Antibody Fv recognition of a plasmid stabilization system protein

The target was a plasmid stabilization system protein from Adhaeretor mobilis.

Target sequence: MNWYLARDDEVSKRFAYAVDDAMNRILDNPDRFPLVCGNFRGCRITKFPYQIIYRFGKDFLRIQAVAHLSRRLGYWKKRR

Starting Fv, with each chain numbered sequentially: VH: EVQLQQSGPELVKPGASVKVSCKASGYNITDSVLYWVKQNHGESLEWIAYINARRRILFYNQKFQGKATVTLDKSSSTAFMHLNSLTSEDSAVYYCARTDKGFDFWGQGTLVTVSA VL: QAVVTQESALTTSPGETVTLTCRSSTGAVSGALDVNWVQEKPDHLFSGLIGVTSKRLPGVPARFSGSLTGDKAVLTITGAQTEDEAIYFCALELPFGAVFGGGTKLTVL

The predicted pose of the binder on its target:
């Protein structure tokens, strides 16, 4: 999350917009995006090297992480 | 009149769990974003969880994943935060806070003391 | 991870103008979704002052104003009063979550 406060505020604003867009795409169809680790799915943030790692529960979409694509898969995973 | 009323103080032993409640009145809890916030002994604040009930989004600060579990009961307009496996480092005051173009309303805080 | 830095303490006098600052260690504060200001008075009494960087929340006295200047967010109290003695936190709202500053203890003598 801390990367998102970039030194160039236009880049930070574009990132925030891209995150919101990715969230809307997930909410429109939570099963659309591929599984990336266990029961977690990944939705890539358009034009940024990040993805939203999430799983869909009965009542809430749980955001697990906003992860850089170069990070090893599963570093955000807990046993439960 | 908007109010966030939290449950009372908890004194518990290490390894125990607590469940803190935050009852919203004067508005529908699904109309705003709600945060859980920890105030440490040094007066620093850390966000724990973010709930957007309208969009059905729940997001935890990674530091608190596995420690905190947040739920919402829409019928009673009450949010809950369960803290498990408590240690002395969990001793703090915990707040719920509403955001609607600012952190406009705060609960009165719930003191959790973990003592051997 | 971002660190949000505020002055630890400031002292002013009734009637004076005082400015409190809020900086991020990893980028410009203007890159946050919203910059918020919150007041804590004795016995853990929190209330909101400023949202959306510069908007006074309902009921907040006009002497409080928020702005961005350079790479920092600023809370200005124009004509400080003795009841303004409190701890002031800035909070940077991000797409998910918030980062709080360490708080500035304002003393009004």
């Amino acid at each position: 999350m801390n990367w998102y406060l970039a030194r160039d505020d236009e880049v930070s604003k574009r990132f925030a917009y891209a995150v919101d867009d990715a969230m809307n795409r997930i909410l429109d169809n939570p099963d659309r995006f591929p599984l990336v680790c266990g029961n977690f799915r990944g939705c890539r943030i358009t034009k940024f090297p990040y993805q939203i790692i999430y799983r869909f529960g009965k009542d809430f979409l749980r955001i697990q992480a906003v992860a850089h694509l170069s990070r090893r898969l599963g570093y955000w995973k807990k046993r439960r | 009149e908007v109010q966030l009323q939290q449950s009372g103080p908890e004194l518990v032993k290490p390894g125990a769990s607590v469940k803190v409640s935050c009852k919203a009145s004067g508005y529908n809890i699904t109309d705003s974003v709600l945060y859980w916030v920890k105030q440490n002994h040094g007066e620093s604040l850390e966000w724990i969880a973010y709930i957007n009930a309208r969009r059905r989004i729940l997001f935890y600060n990674q530091k608190f994943q596995g420690k905190a579990t947040v739920t919402l009961d829409k019928s009673s307009s009450t949010a809950f935060m369960h803290l498990n496996s408590l240690t002395s480092e969990d001793s703090a005051v915990y707040y719920c806070a509403r955001t609607d173009k600012g952190f406009d309303f705060w609960g009165q805080g719930t003191l959790v003391t973990v003592s051997a | 991870q971002a660190v949000v830095t505020q002055e630890s303490a400031l002292t002013t006098s009734p009637g004076e103008t005082v400015t409190l600052t809020c900086r991020s260690s990893t980028g410009a504060v203007s890159g946050a979704l919203d910059v918020n200001w919150v007041q804590e008075k004795p016995d853990h009494l929190f209330s909101g002052l400023i949202g959306v960087t510069s908007k006074r929340l309902p009921g907040v006295p006009a002497r409080f104003s928020g702005s961005l200047t350079g790479d920092k967010a600023v809370l200005t109290i124009t004509g400080a009063q003795t009841e303004d003695e409190a701890i002031y936190f800035c909070a940077l709202e991000l797409p998910f979550g918030a980062v709080f500053g360490g708080g500035t203890k304002l003393t009004v003598l």

All structures and binding effects were computed rather than measured.

Trial 1. The starting Fv, the first template, received VH I51F, L58Y and F59Y with VL F96H. VH Ile51 and Leu58 had touched target Phe60, VH Phe59 target Ile63, and VL Phe96 target Val19, Met23 and Val66. The variant showed a large loss of predicted affinity. No reliable binding geometry emerged, so the cause remained unclear.

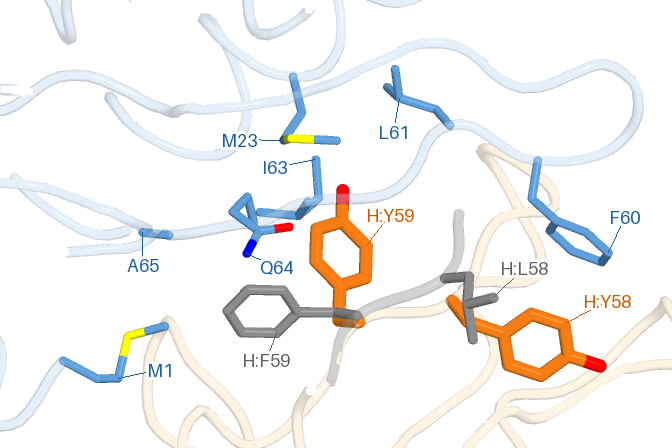
VH L58Y and F59Y overlaid on the template's pose near target Phe60 and Ile63, with old side chains gray, new ones orange and target residues blue. Dashes in these pictures mark polar contacts in a single prediction; some don't hold up in repeat predictions, and the text doesn't count them.

Trial 2. VH R55K and I57F were combined with VL L94P and P95L. VH Arg55 had engaged target Asp20, Asn24 and Leu27, and VH Ile57 target Met23 and Leu27. VL Leu94 had touched target Leu5, and VL Pro95 target Ala16 and Val19. The result was improved predicted binding, and the variant became the template. VH Lys55 kept the salt bridge to target Asp20, VL Leu95 kept its predecessor's partners, and VL Pro94 met target Trp3. VH Phe57 spanned target Met23, Leu61 and Ile63, a nonpolar link between helix and strand that may have contributed.

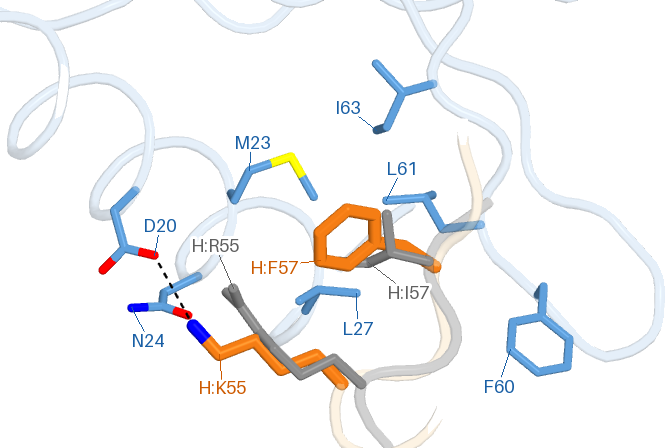
VH I57F and R55K beside target Asp20, Met23, Leu61 and Ile63.

Trial 3. VH R56Y was paired with VL G31A. VH Arg56 had touched target Phe60 and hydrogen-bonded to the target backbone at Asp59 and Leu61, while the VL Gly31 backbone had bonded to target Asp9. The pair was predicted to be a setback. The Asp59 bond disappeared and VH Phe57 left target Ile63, but neither substitution could be singled out.

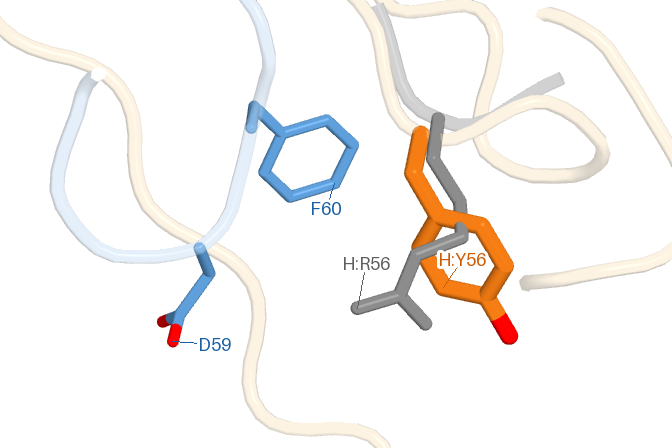
VH R56Y beside target Asp59 and Phe60.

Trial 4. VH K55N and VL G31L replaced the lysine paired with target Asp20 and the glycine bonded to target Asp9. Predicted binding was sharply down. The complex could not be modelled with confidence, although lost charge pairing or crowding at the glycine site was plausible.

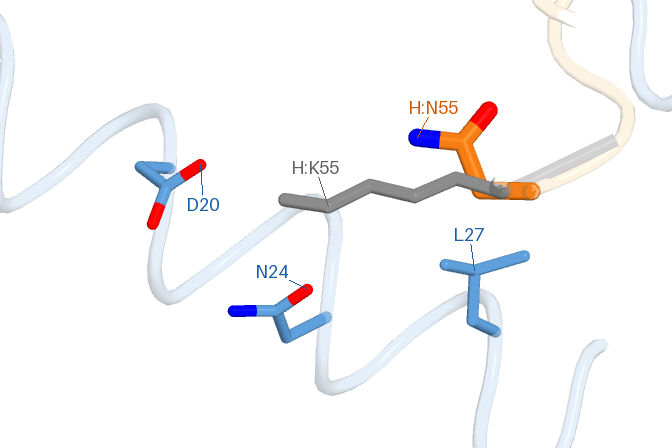
VH K55N near target Asp20, Asn24 and Leu27.

Trial 5. VL A32N and F96K altered an alanine lying against target Ser12 and Lys13 and a ring against target Trp3, Val19 and Met23. When they entered the template, computed binding declined steeply. No dependable placement was found. Burying a lysine's charge on a nonpolar patch may have been costly.

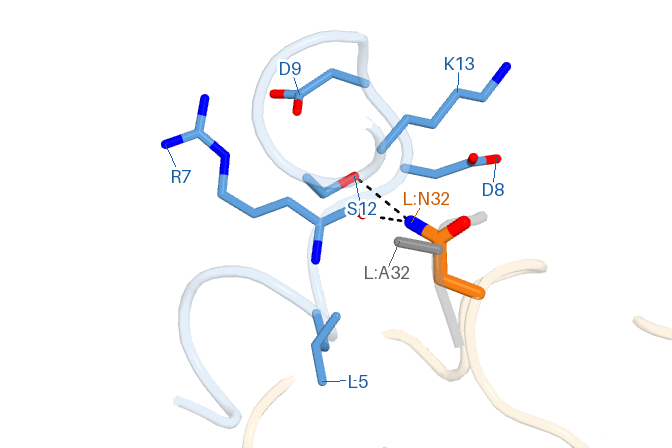
VL A32N near target Asp9, Ser12 and Lys13.

Trial 6. VH R56Y and L58A accompanied VL G31Q and L95Y. Both old VH residues had touched target Phe60, VL Gly31 target Asp9, and VL Leu95 target Ala16 and Val19. The variant lost predicted affinity. VL Tyr95 gained a hydrogen bond to target Asp20 but left Ala16. VH Ala58 retained its backbone bonds but no longer reached target Phe60, suggesting that side-chain packing mattered there.

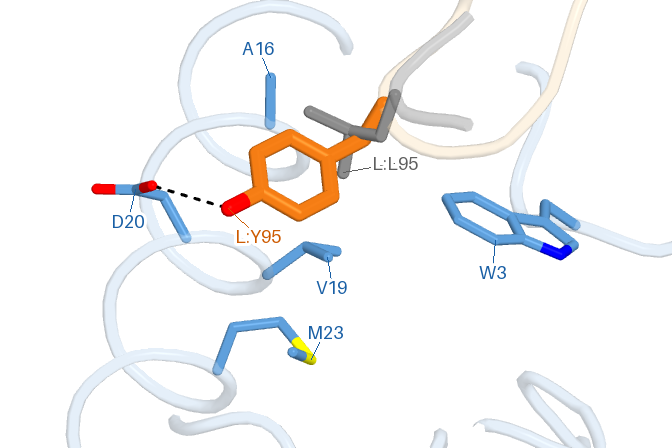
VL L95Y beside target Ala16, Val19 and Asp20.

Trial 7. VH I51V, R56V and F57L were tried with VL A32N. The old VH residues had together covered target Met23, Asp59, Phe60, Leu61 and Ile63, and VL Ala32 target Ser12 and Lys13. The verdict was much poorer predicted binding. Contacts could not be assigned, though shrinking three side chains may have left the interface underfilled.

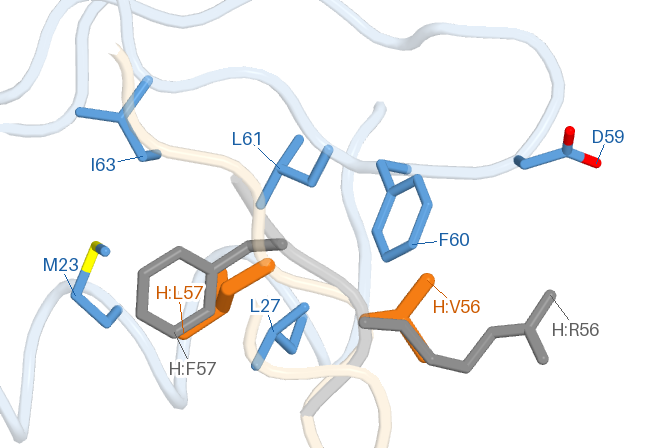
VH F57L and R56V near target Met23, Phe60 and Leu61.

Trial 8. VH F57E joined VL S30G, G31N and L95F. VH Phe57 had rested on target Met23, Leu61 and Ile63, VL Ser30 and Gly31 had bonded to target Asp9, and VL Leu95 had touched target Ala16 and Val19. The set was predicted to be a major setback. Its orientation was uncertain, but a carboxylate probably suited the phenylalanine's nonpolar site poorly.

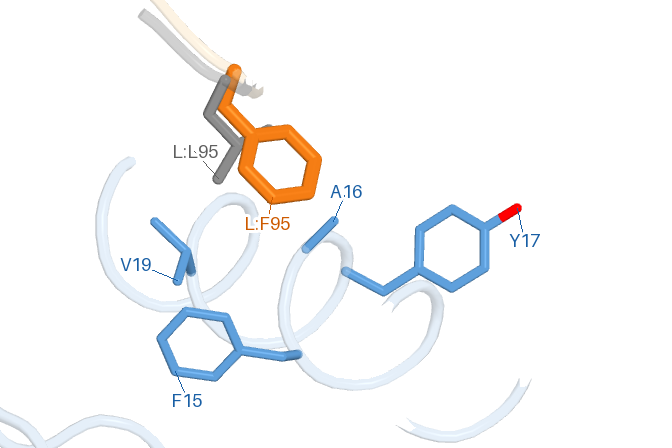
VL L95F overlaid on the template's pose near target Ala16 and Val19.

Trial 9. VH L58I and VL F96Y changed a leucine against target Phe60 and a ring against target Trp3, Val19 and Met23. Predicted binding was essentially flat, and the template stood. The Fv shifted, leaving VL Tyr96 on target Met23 alone, while VH Ile58 kept the leucine's contacts. New VH framework hydrogen bonds to target Arg62 and Gln64 may have offset the lost packing.

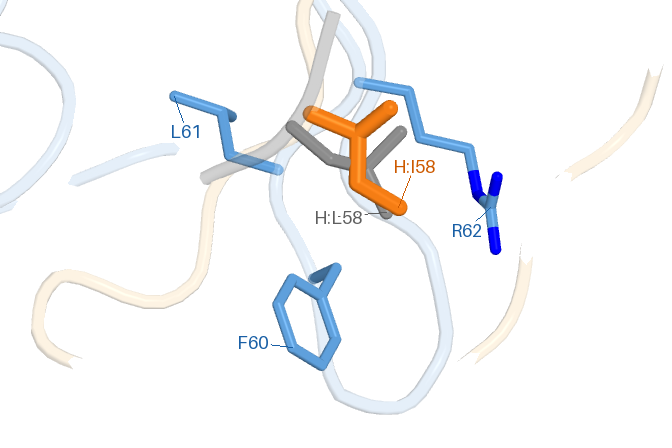
VH L58I beside target Phe60, Leu61 and Arg62.

Trial 10. VL L95M and F96W replaced neighbors that had together covered target Trp3, Ala16, Val19 and Met23. When they were introduced, predicted binding improved, and both were carried into the template. VL Met95 added contact with target Asp20, and VL Trp96 exchanged target Trp3 for Ile63. The flexible methionine and broad indole probably fitted the surface between helix and strand more fully.

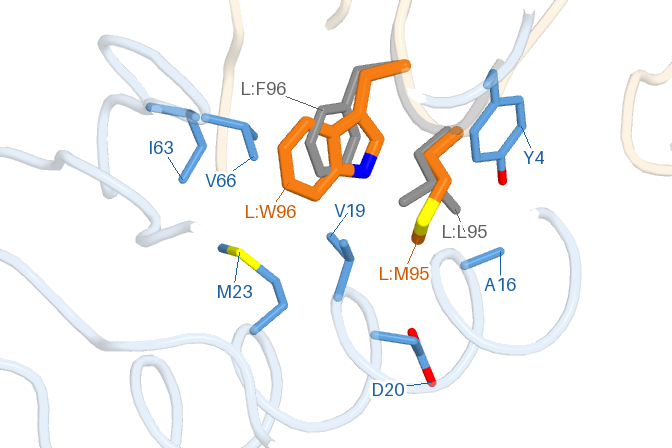
VL F96W and L95M among target Ala16, Val19, Met23 and Ile63.

Trial 11. VH A53L and K55W replaced an alanine grazing target Phe60 and the lysine contacting target Asp20 and Leu27. The variant registered a loss in predicted affinity. VH Leu53 settled against target Phe60 and VH Trp55 against target Leu27. Position 55 no longer had a polar partner, which may have outweighed the added packing.

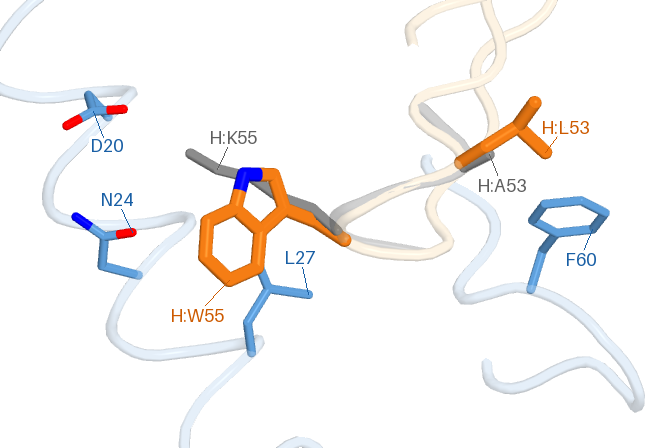
VH K55W and A53L beside target Asp20, Leu27 and Phe60.

Trial 12. VH F57I came with VL E93Q, P94F and M95P. VH Phe57 had touched target Met23, Leu61 and Ile63. VL Glu93 had lacked a stable partner, while VL Pro94 had met target Tyr4, and VL Met95 target Ala16, Val19 and Asp20. The outcome was poorer predicted binding. VH Ile57 reached only target Met23 and Leu27, and VL Gly31 and Ala32 lost their contacts. Either change could have contributed.

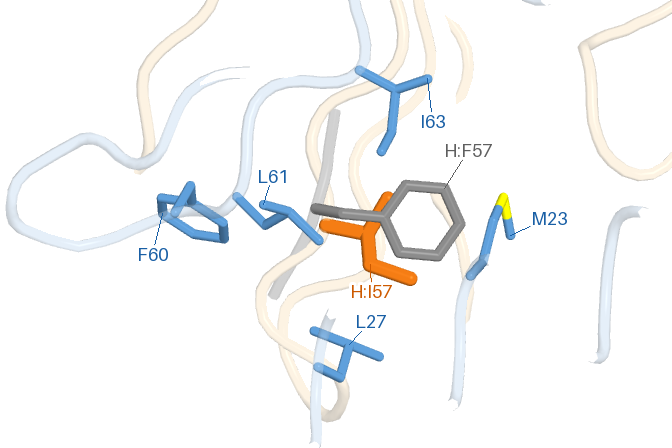
VH F57I among target Met23, Leu27, Leu61 and Ile63.

Trial 13. VH R56L, F57M and L58Y were combined with VL G31F. The VH segment had run along target residues Asp59 to Ile63, and VL Gly31 had bonded to target Asp9. The combination was computed to be a severe setback. No trustworthy structure was available to explain it.

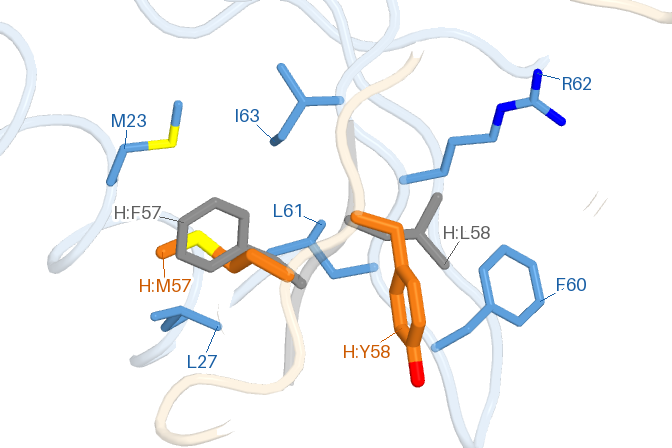
VH F57M and L58Y near target Met23, Phe60 and Arg62.

Trial 14. VH K55R and R56Y replaced the salt-bridge partner of target Asp20 and the arginine bonded to the target Asp59 backbone. Predicted binding was up, and the variant became the template. Both interactions vanished, but VH Arg55 hydrogen-bonded to target Asn24, and VH Tyr56 retained target Phe60 and Leu61. The salt bridge thus appeared dispensable. Since R56Y had also featured in two losses, its companions or the changed template probably made the difference.

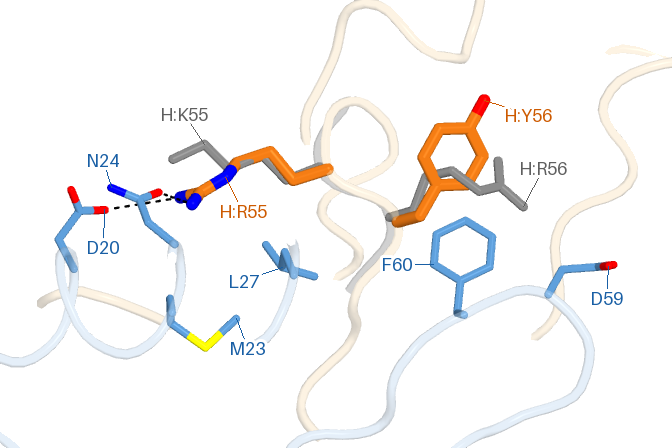
VH R56Y and K55R beside target Asp20, Asn24, Asp59 and Phe60.

Trial 15. VH I51R, R55S and F57M accompanied VL V29F. VH Ile51 had touched target Phe60, VH Arg55 target Asn24 and Leu27, and VH Phe57 target Met23, Leu27 and Leu61. VL Val29 had made no lasting contact. With these in the template, modelled binding declined greatly. The geometry was unresolved, though a charge beside target Phe60 or the serine's short reach may have been harmful.

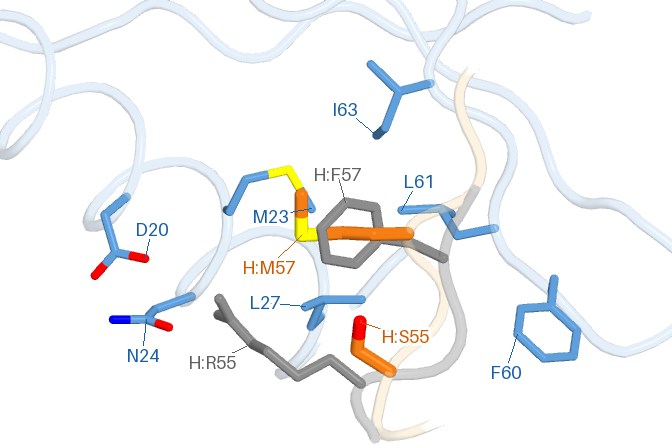
VH F57M and R55S overlaid on the template's pose near target Met23, Asn24 and Leu27.

Trial 16. VH N52E and Y56F joined VL P94Y and W96M. VH Asn52 had grazed target Phe60, on which VH Tyr56 lay. VL Pro94 had brushed target Leu5, and VL Trp96 had covered target Val19, Met23, Ile63 and Val66. The variant showed a large loss of predicted affinity. The Fv shifted, and although VH Phe56 preserved the tyrosine's contacts, VL Met96 reached only target Ala65. Losing the indole's broad coverage was a likely contributor.

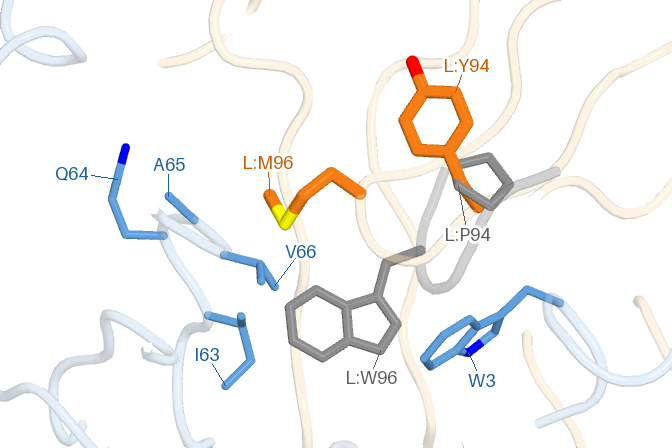
VL W96M and P94Y near target Trp3, Ala65 and Val66, with the template overlaid on the new pose.

The best design was that of trial 14, carrying VH R56Y and I57F with VL L94P, P95M and F96W relative to the start. Its predicted binding was far better than that of the starting Fv, and its interface was modelled with moderate confidence.

Final Fv: VH: EVQLQQSGPELVKPGASVKVSCKASGYNITDSVLYWVKQNHGESLEWIAYINARRYFLFYNQKFQGKATVTLDKSSSTAFMHLNSLTSEDSAVYYCARTDKGFDFWGQGTLVTVSA VL: QAVVTQESALTTSPGETVTLTCRSSTGAVSGALDVNWVQEKPDHLFSGLIGVTSKRLPGVPARFSGSLTGDKAVLTITGAQTEDEAIYFCALEPMWGAVFGGGTKLTVL

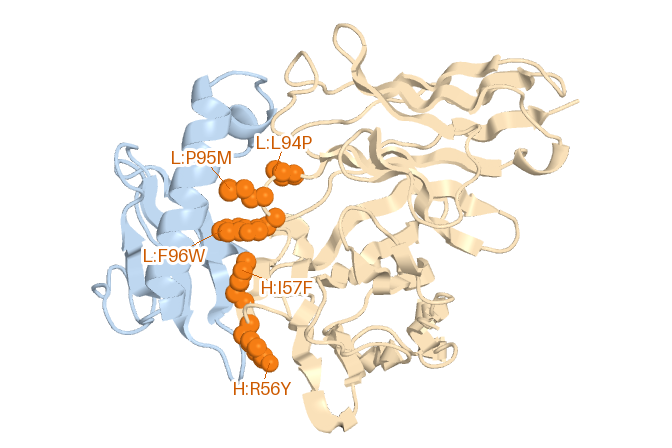
The final complex, with the target pale blue, the Fv pale orange and side chains differing from the start shown as orange spheres.

The predictions favored a binder that paired with the target's strand and covered the adjoining nonpolar surface. VH Tyr56 and Leu58 supplied backbone hydrogen bonds to target Leu61 and Ile63 and, with VH Ile51 and Leu72, packed around target Phe60. Large aromatics, VH Phe57 and VL Trp96, linked helix to strand around target Met23. A flexible nonpolar residue at VL 95 suited target Ala16 and Val19, and a long basic residue at VH 55 combined packing on target Leu27 with a polar contact to Asp20 or Asn24.

The predictions disfavored variants with charge at VH 51, VH 57 or VL 96, smaller side chains at the latter two, alanine or tyrosine at VH 58, an uncharged VH 55, or any tested replacement of VL Gly31 or Ala32. Because every trial combined substitutions, these individual preferences remained inferences.